Engineer: The target is an NlpC/P60 family protein from Succinatimonas, possibly a single domain: MNSSRFICIAAVCALFFHTGCTSSSFSGASGRYESTHQIQQAAKAQDSHYKKFAKLNENEIELLRVAYRYIGVPYRLGGSSPRGFDCSGFVKYVFDKFNIKVPRTSVAQYDPARRIRDPRQLKVGDLVFFSGRRISQRIGHVGIVSKVNPKTGTFAFIHSARAGVQETSSENEYYKKRYLKACAGPLR

The starting design is a 63-residue minibinder: MWEIFDEAAESYGQEEFQRLFKLLNKLRRKGKISEEEDDEIFDELFRLYIKYHNNYFYLKEEQ

The two are predicted to dock like this:
């Protein structure tokens, strides 16, 4: 057994308990697996029960790794650092990690020459734009696409909102009503 | 034992994982974990989240 992997898994379980998450799995699965090899093979078998219809390339995975690191960072108007982000400051900070300059404001971050009209064509790292608090046709908010269902066009995006950096579904009523447009992100 | 951790992670939805990412961020900001611990915990949380919520878009033709 890899001791670093064991320590990480124990820490994840401790976090589950500390967040109030219930883990009935501890009571039900003792003795099913006796070695690291058996555990790895069971994980592979479980994975084979799900069809994959999108493969993330290395840049997409790294983008998500960068973005997820900051989930929970508080919102701060004008903020562009891990001490606090506004919506476009978060986008700029994420792409700065790839040495890609993007404009500071959400309006300027929209590239009409790279517009994506069909959400089923969105990819991880693309940008999605919403009106602000008032429903309108003016861009007031931006997020980074983190997940796409290419069959339905349902997607998720990571963004800095008033409750902090979070991942939100396109099915969320507040953002569904405010959705305006999307464009290809700077990594593609 | 290791299937127990995977089964728990599989049953966790997007909001549960977000809560875990938020908790890790809080511990990091408060200096409650070392940089190495933070990296190891984050890498495992990220791997599990991608495995169950991004690397596996559900597409069952019978459903």
């Amino acid at each position: 057994m890899n001791s670093s992997r064991f320590i990480c898994i124990a820490a994840v379980c401790a976090l589950f308990f500390h967040t109030g998450c219930t883990s009935s799995s501890f009571s039900g699965a003792s003795g099913r697996y006796e070695s690291t090899h058996q555990i790895q093979q069971a994980a592979k078998a479980q994975d084979s029960h799900y069809k994959k219809f999108a493969k993330l390339n290395e840049n997409e995975i790294e983008l998500l790794r960068v973005a997820y690191r900051y989930i929970g960072v508080p919102y701060r108007l004008g903020g562009s650092s891990p001490r606090g982000f506004d919506c476009s400051g978060f986008v700029k900070y994420v792409f700065d990690k790839f040495n890609i300059k993007v404009p500071r404001t959400s309006v300027a971050q929209y590239d009409p020459a790279r517009r994506i009209r069909d959400p089923r064509q969105l990819k991880v790292g693309d940008l999605v734009f919403f009106s602000g608090r008032r429903i309108s046709q003016r861009i007031g908010h931006v997020g980074i696409v983190s997940k796409v269902n290419p069959k339905t066009g349902t997607f998720a995006f990571i963004h800095s909102a008033r409750a902090g950096v979070q991942e939100t579904s396109s099915e969320n009523e507040y953002y569904k009503k405010r959705y305006l447009k999307a464009c290809a992100g700077p990594l593609r | 034992m290791w299937e127990i951790f995977d089964e728990a992670a599989e049953s966790y939805g997007q909001e549960e994982f977000q809560r875990l990412f938020k908790l890790l961020n809080k511990l990091r900001r408060k200096g409650k974990i070392s940089e190495e611990e933070d990296d190891e915990i984050f890498d495992e949380l990220f791997r599990l989240y991608i495995k169950y919520h991004n690397n596996y878009f559900y597409l069952k033709e019978e459903q």

Where does it sit?

Analyst: Mainly, its second and third helices lie against the target's helix from Ile61 to Arg69 and the loop after it, also reaching the target's Lys147, Glu167 and N-terminal helix. All structures and binding changes here are computed, with none measured.

Engineer: Is Phe46Arg likely to make the binder stickier?

Analyst: No, likely far less sticky. Phe46, on the binder's third helix, rests against the target's Ile61, Leu64, Arg65 and Tyr68. With arginine, no reliable pose emerges. Presumably this largely greasy patch suits an aromatic ring and poorly accommodates a charge, which is costly to take out of water.

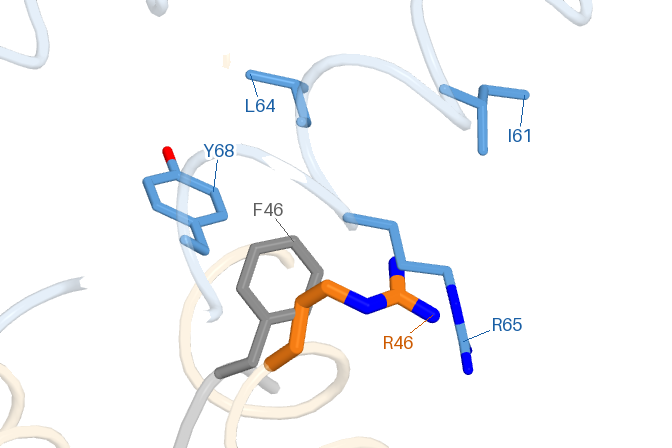
Binder mutation Phe46Arg beside target Ile61, Leu64, Arg65 and Tyr68, with the old side chain gray, the new one orange and target residues blue. The close-ups each come from a single predicted structure, whose polar contacts are dashed; the text counts only contacts that most of the models share.

Engineer: Is the Ile4Leu+Phe5Leu candidate a poorer binder than the incumbent?

Analyst: No, it is predicted to be equivalent. In the binder's first helix, position 4 has no lasting contact either way. Position 5 trades the target's Ile9 and Cys13 for Val12 as the pose moves, one hydrophobic contact standing in for another. The starting design stays.

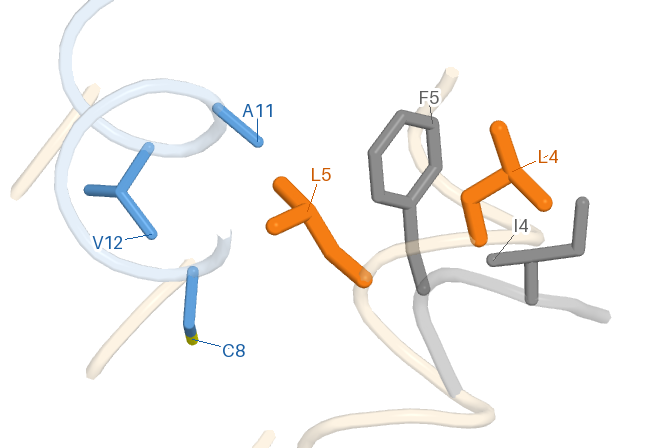
Ile4Leu+Phe5Leu near target Cys8, Ala11 and Val12, with the old binder overlaid on the new pose.

Engineer: Were the binder to carry Glu10Gln, how would it fare?

Analyst: Likely on par with the incumbent, which stays. Neither side chain at this first-helix position engages the target steadily, so removing the charge breaks no stable pairing.

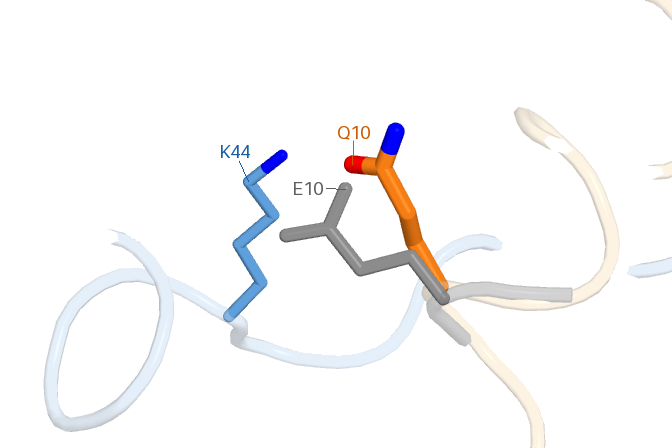
Glu10Gln near target Lys44, with the old binder overlaid on the new pose.

Engineer: Is Phe21Ile+Arg28Trp harmful or helpful to the complex?

Analyst: Harmful, by prediction, so it is dropped. Both lie on the binder's second helix. Ile21 still touches the target's Ile71, but Trp28 gives up Arg28's hydrogen bond to the target's Arg69 backbone and finds no steady partner. The shifted binder gains packing against the target's Phe16, Tyr68 and Ile71, while its Tyr49 and Asn54 lose hydrogen bonds to the target's Glu167 and Ser146 backbone. Those lost bonds may explain the decline, but neither mutation can be blamed alone.

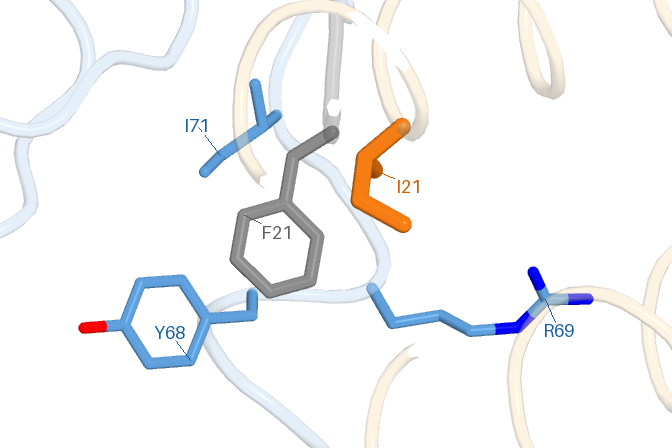
Phe21Ile beside target Tyr68, Arg69 and Ile71.

Engineer: Does Asn25Thr make this a weaker binder?

Analyst: Not weaker; it is predicted to be stronger, and becomes the incumbent. Asn25, on the binder's second helix, only grazes the target from Arg69 to Val73. Threonine hydrogen-bonds to the backbone of the target's Ile71 and nestles against Gly72 and Val73. Its hydroxyl and methyl plausibly suit a loop offering both exposed backbone and nonpolar surface. The pose also adjusts, bringing binder Arg47 against target Tyr33.

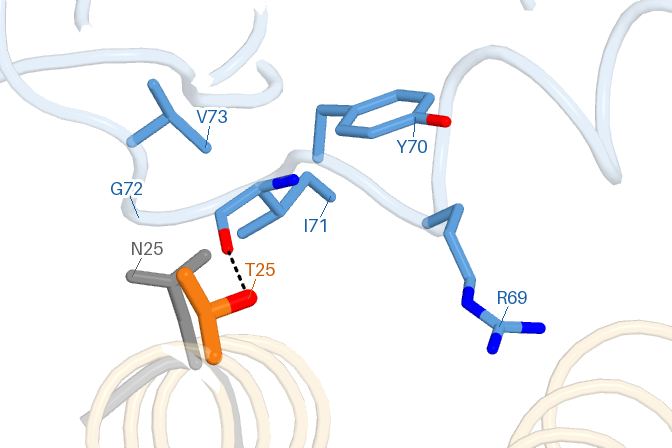
Asn25Thr beside target Arg69, Tyr70, Ile71, Gly72 and Val73.

Engineer: Is binding lower or higher after Asp6Ser+Lys60Ala?

Analyst: Neither; predicted binding is essentially the same, so the incumbent stays. The binder's Asp6 merely brushes the target's Ala29 and Gly31, while Ser6 and both versions of loop position 60 lack stable contacts. Binder Phe5 and Arg47 lose their packing as the pose moves, suggesting it contributes little.

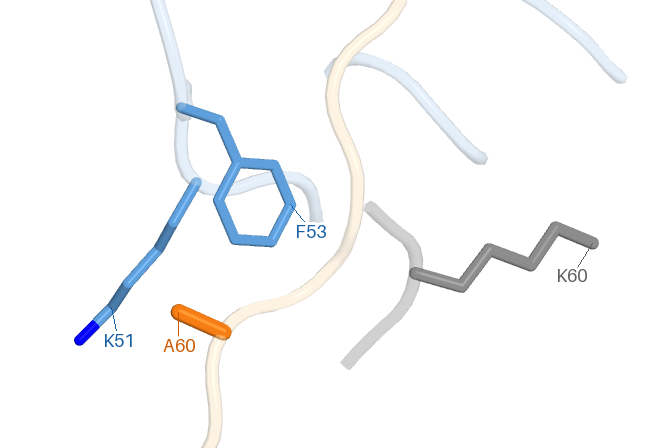
Lys60Ala near target Lys51 and Phe53, with the old binder overlaid on the new pose.

Engineer: Is Glu7Lys+Glu61Ser likely to make the binder stickier?

Analyst: No, likely unchanged, and it is not kept. The binder's first-helix Glu7 leans on the target's Phe26, a contact lysine lacks. Position 61, in the binder's tail, has no steady partner before or after. Even this sizeable change in charge seems tolerated at the periphery.

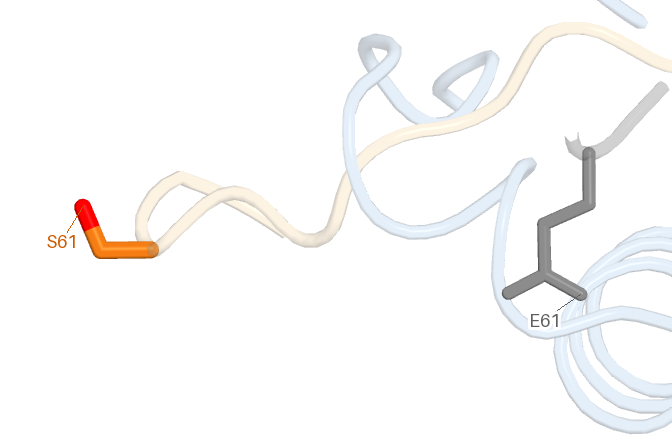
Glu61Ser with the old binder overlaid on the new pose, and no target residue close enough to draw.

Engineer: Is the Tyr12Phe+Ile50Phe candidate a poorer binder than the incumbent?

Analyst: No, an equivalent one in the predictions, so the incumbent stays. Without its hydroxyl, binder loop residue 12 loses a hydrogen bond to the target's Phe16 backbone. It still packs there, and exchanges the target's Cys21 for Val12. On the third helix, binder position 50 leaves the target's Ile39 for Phe53, Leu56 and Leu64. Gains and losses may cancel.

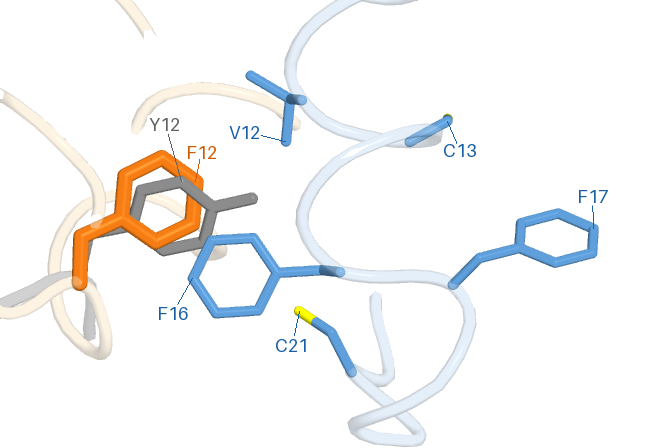
Tyr12Phe beside target Val12, Cys13, Phe16, Phe17 and Cys21.

Engineer: How would the binder fare with Leu23Arg?

Analyst: Likely on par with the incumbent, which remains. Leu23, on the binder's second helix, scarcely reaches the target's Leu15, and arginine makes no lasting contact. A charge is probably acceptable because this position sits at the interface's edge.

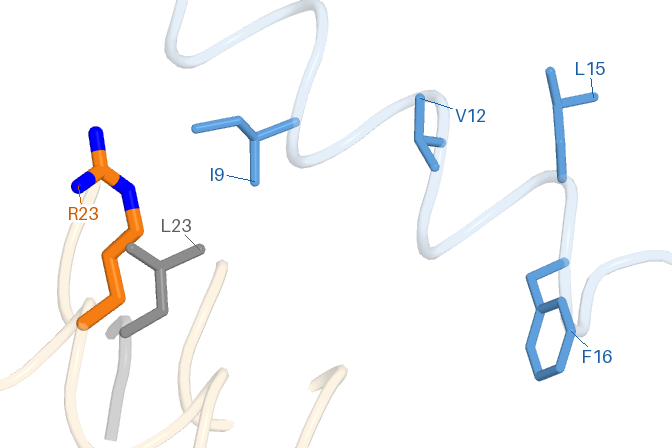
Leu23Arg near target Ile9, Val12, Leu15 and Phe16.

Engineer: Is Phe21Met+Phe57Tyr harmful or helpful?

Analyst: Helpful, according to the predictions, and it becomes the incumbent, with Thr25 retained. Binder position 21 moves from the target's Tyr68 and Ile71 to Arg69 and Ile71, while binder Phe17 settles onto Tyr68 and Ile71. Flexible methionine may leave room for that neighboring ring. In the binder's tail, Tyr57 keeps the target's Lys147 but lets go of Val148 and Asn149, and binder Glu61 reaches target Lys52. Some contacts disappear too, including binder His53's backbone hydrogen bond to target Lys147. The credit cannot be assigned to either mutation alone.

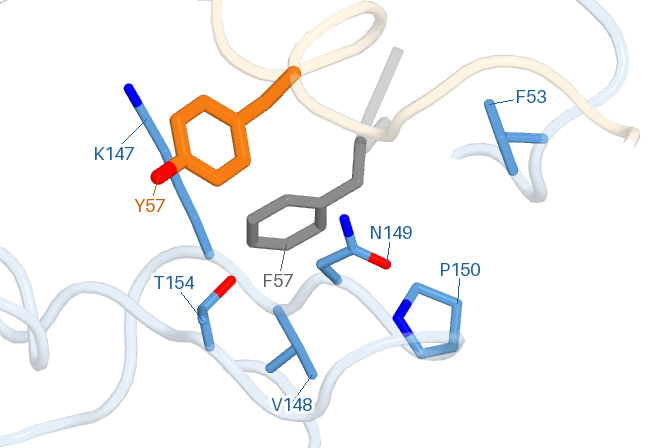
Phe57Tyr near target Phe53, Lys147, Val148, Asn149, Pro150 and Thr154.

Engineer: Does Phe46Asp+Leu59Val weaken the binder?

Analyst: Yes, it is predicted to be far weaker, and is discarded. No dependable pose forms. The binder's Leu59 only skims the target's Tyr50 and Phe53, whereas Phe46 covers the target's Ile61, Leu64, Arg65 and Tyr68. Position 46 is the likelier cause, since arginine alone there also costs the pose. Both charges fare badly, even with target Arg65 nearby for aspartate, which points to the loss of hydrophobic packing.

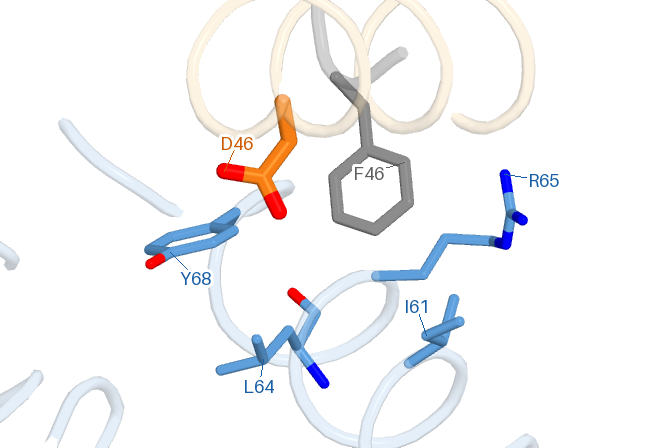
Phe46Asp beside target Ile61, Leu64, Arg65 and Tyr68, with the variant overlaid on the earlier design's pose.

Engineer: Is binding lower or higher after Arg47Val?

Analyst: Neither; it is computed to be about the same, and arginine stays. Although next to Phe46, the binder's Arg47 has no steady contact in this incumbent, and valine adds none.

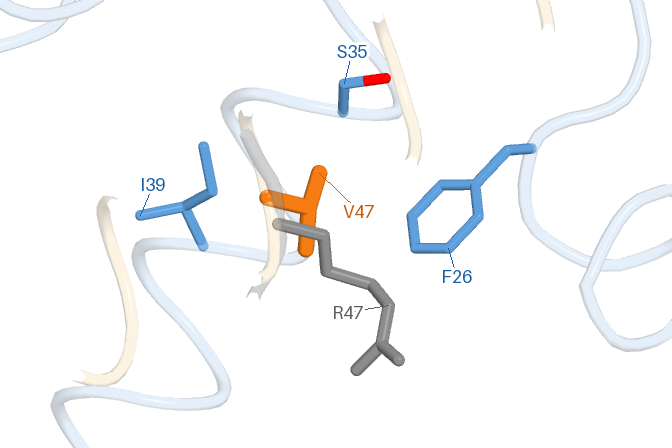
Arg47Val near target Phe26, Ser35 and Ile39, with the old binder overlaid on the new pose.

Engineer: Is Gln14Asn likely to make the binder stickier?

Analyst: No, likely unchanged, so glutamine stays. Both amides, early in the binder's second helix, hydrogen-bond to the target's Glu167. The shorter one apparently reaches well enough.

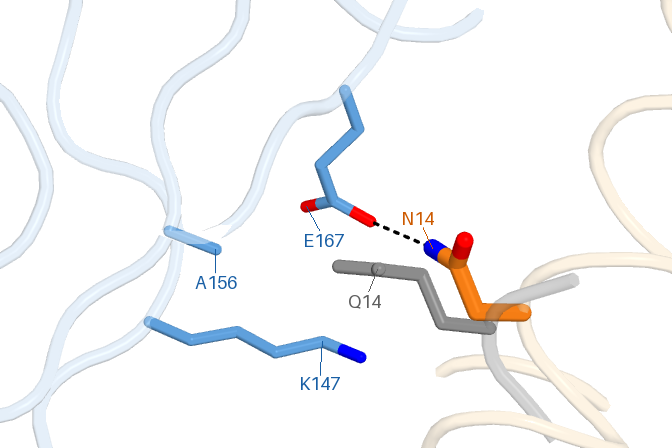
Gln14Asn near target Lys147, Ala156 and Glu167.

Engineer: Is the Asn54Gln candidate a poorer binder than the incumbent?

Analyst: No, it is modelled as equivalent, and is not adopted. At the end of the binder's third helix, the longer amide switches its hydrogen bond from the target's Tyr68 to the Ser146 backbone, still resting against Lys147. That looks like an even trade.

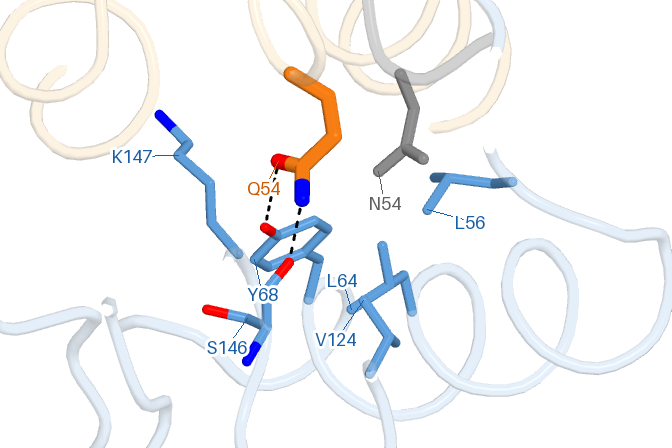
Asn54Gln near target Leu56, Leu64, Tyr68, Val124, Ser146 and Lys147.

Engineer: Were the binder to carry Glu7Asn, how would it fare?

Analyst: Likely on par with the incumbent, which holds. Neither residue at this first-helix position contacts the target consistently. As the pose moves, binder Ile50 gains target Leu64 and binder Glu61 leaves target Lys52, with no evident net effect.

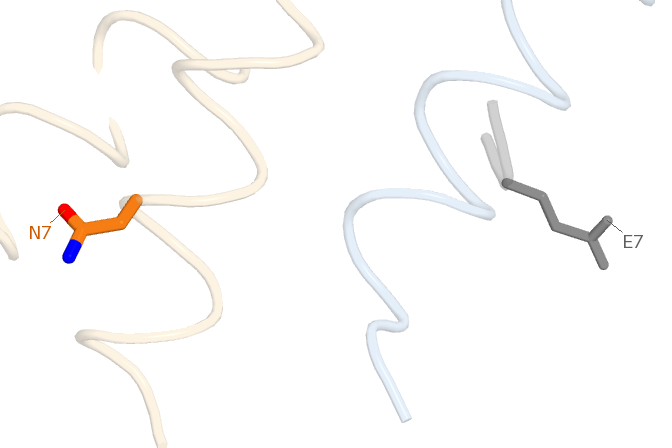
Glu7Asn with the old binder overlaid on the new pose, and no target residue close enough to draw.

Engineer: Which design comes out best overall?

Analyst: The one carrying Phe21Met+Asn25Thr+Phe57Tyr, predicted to bind better than the start, with a confidently modelled interface: MWEIFDEAAESYGQEEFQRLMKLLTKLRRKGKISEEEDDEIFDELFRLYIKYHNNYYYLKEEQ

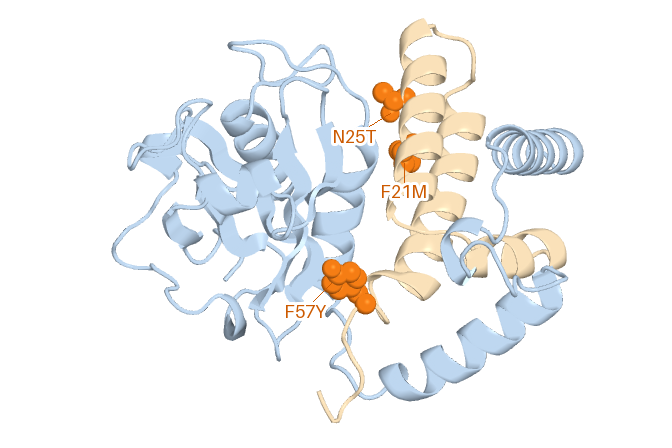
The whole final complex, with the target pale blue, the binder pale orange and side chains that differ from the start as orange spheres.

Engineer: What does this target want from a binder?

Analyst: The predictions favor a large hydrophobic side chain at binder position 46, here phenylalanine, against the target's Ile61, Leu64, Arg65 and Tyr68. They favor threonine at 25, bonding to the target's Ile71 backbone and packing against the adjoining loop. Met21 and Tyr57 are favored as a pair, with binder Phe17 covering target Tyr68 and Ile71.

Around that core, the modelled binder pairs Asp38 and Asp39 with target Arg69, and Asp43 with target Arg65. Binder Phe42 packs against both arginines and Tyr68, although none of these four binder positions is varied. Either amide serves at binder positions 14 and 54, while the mutations tried in the first helix and at 23 and 47 make little predicted difference.

The predictions argue against replacing Phe21 and Arg28 together with isoleucine and tryptophan and, above all, against a charge at position 46.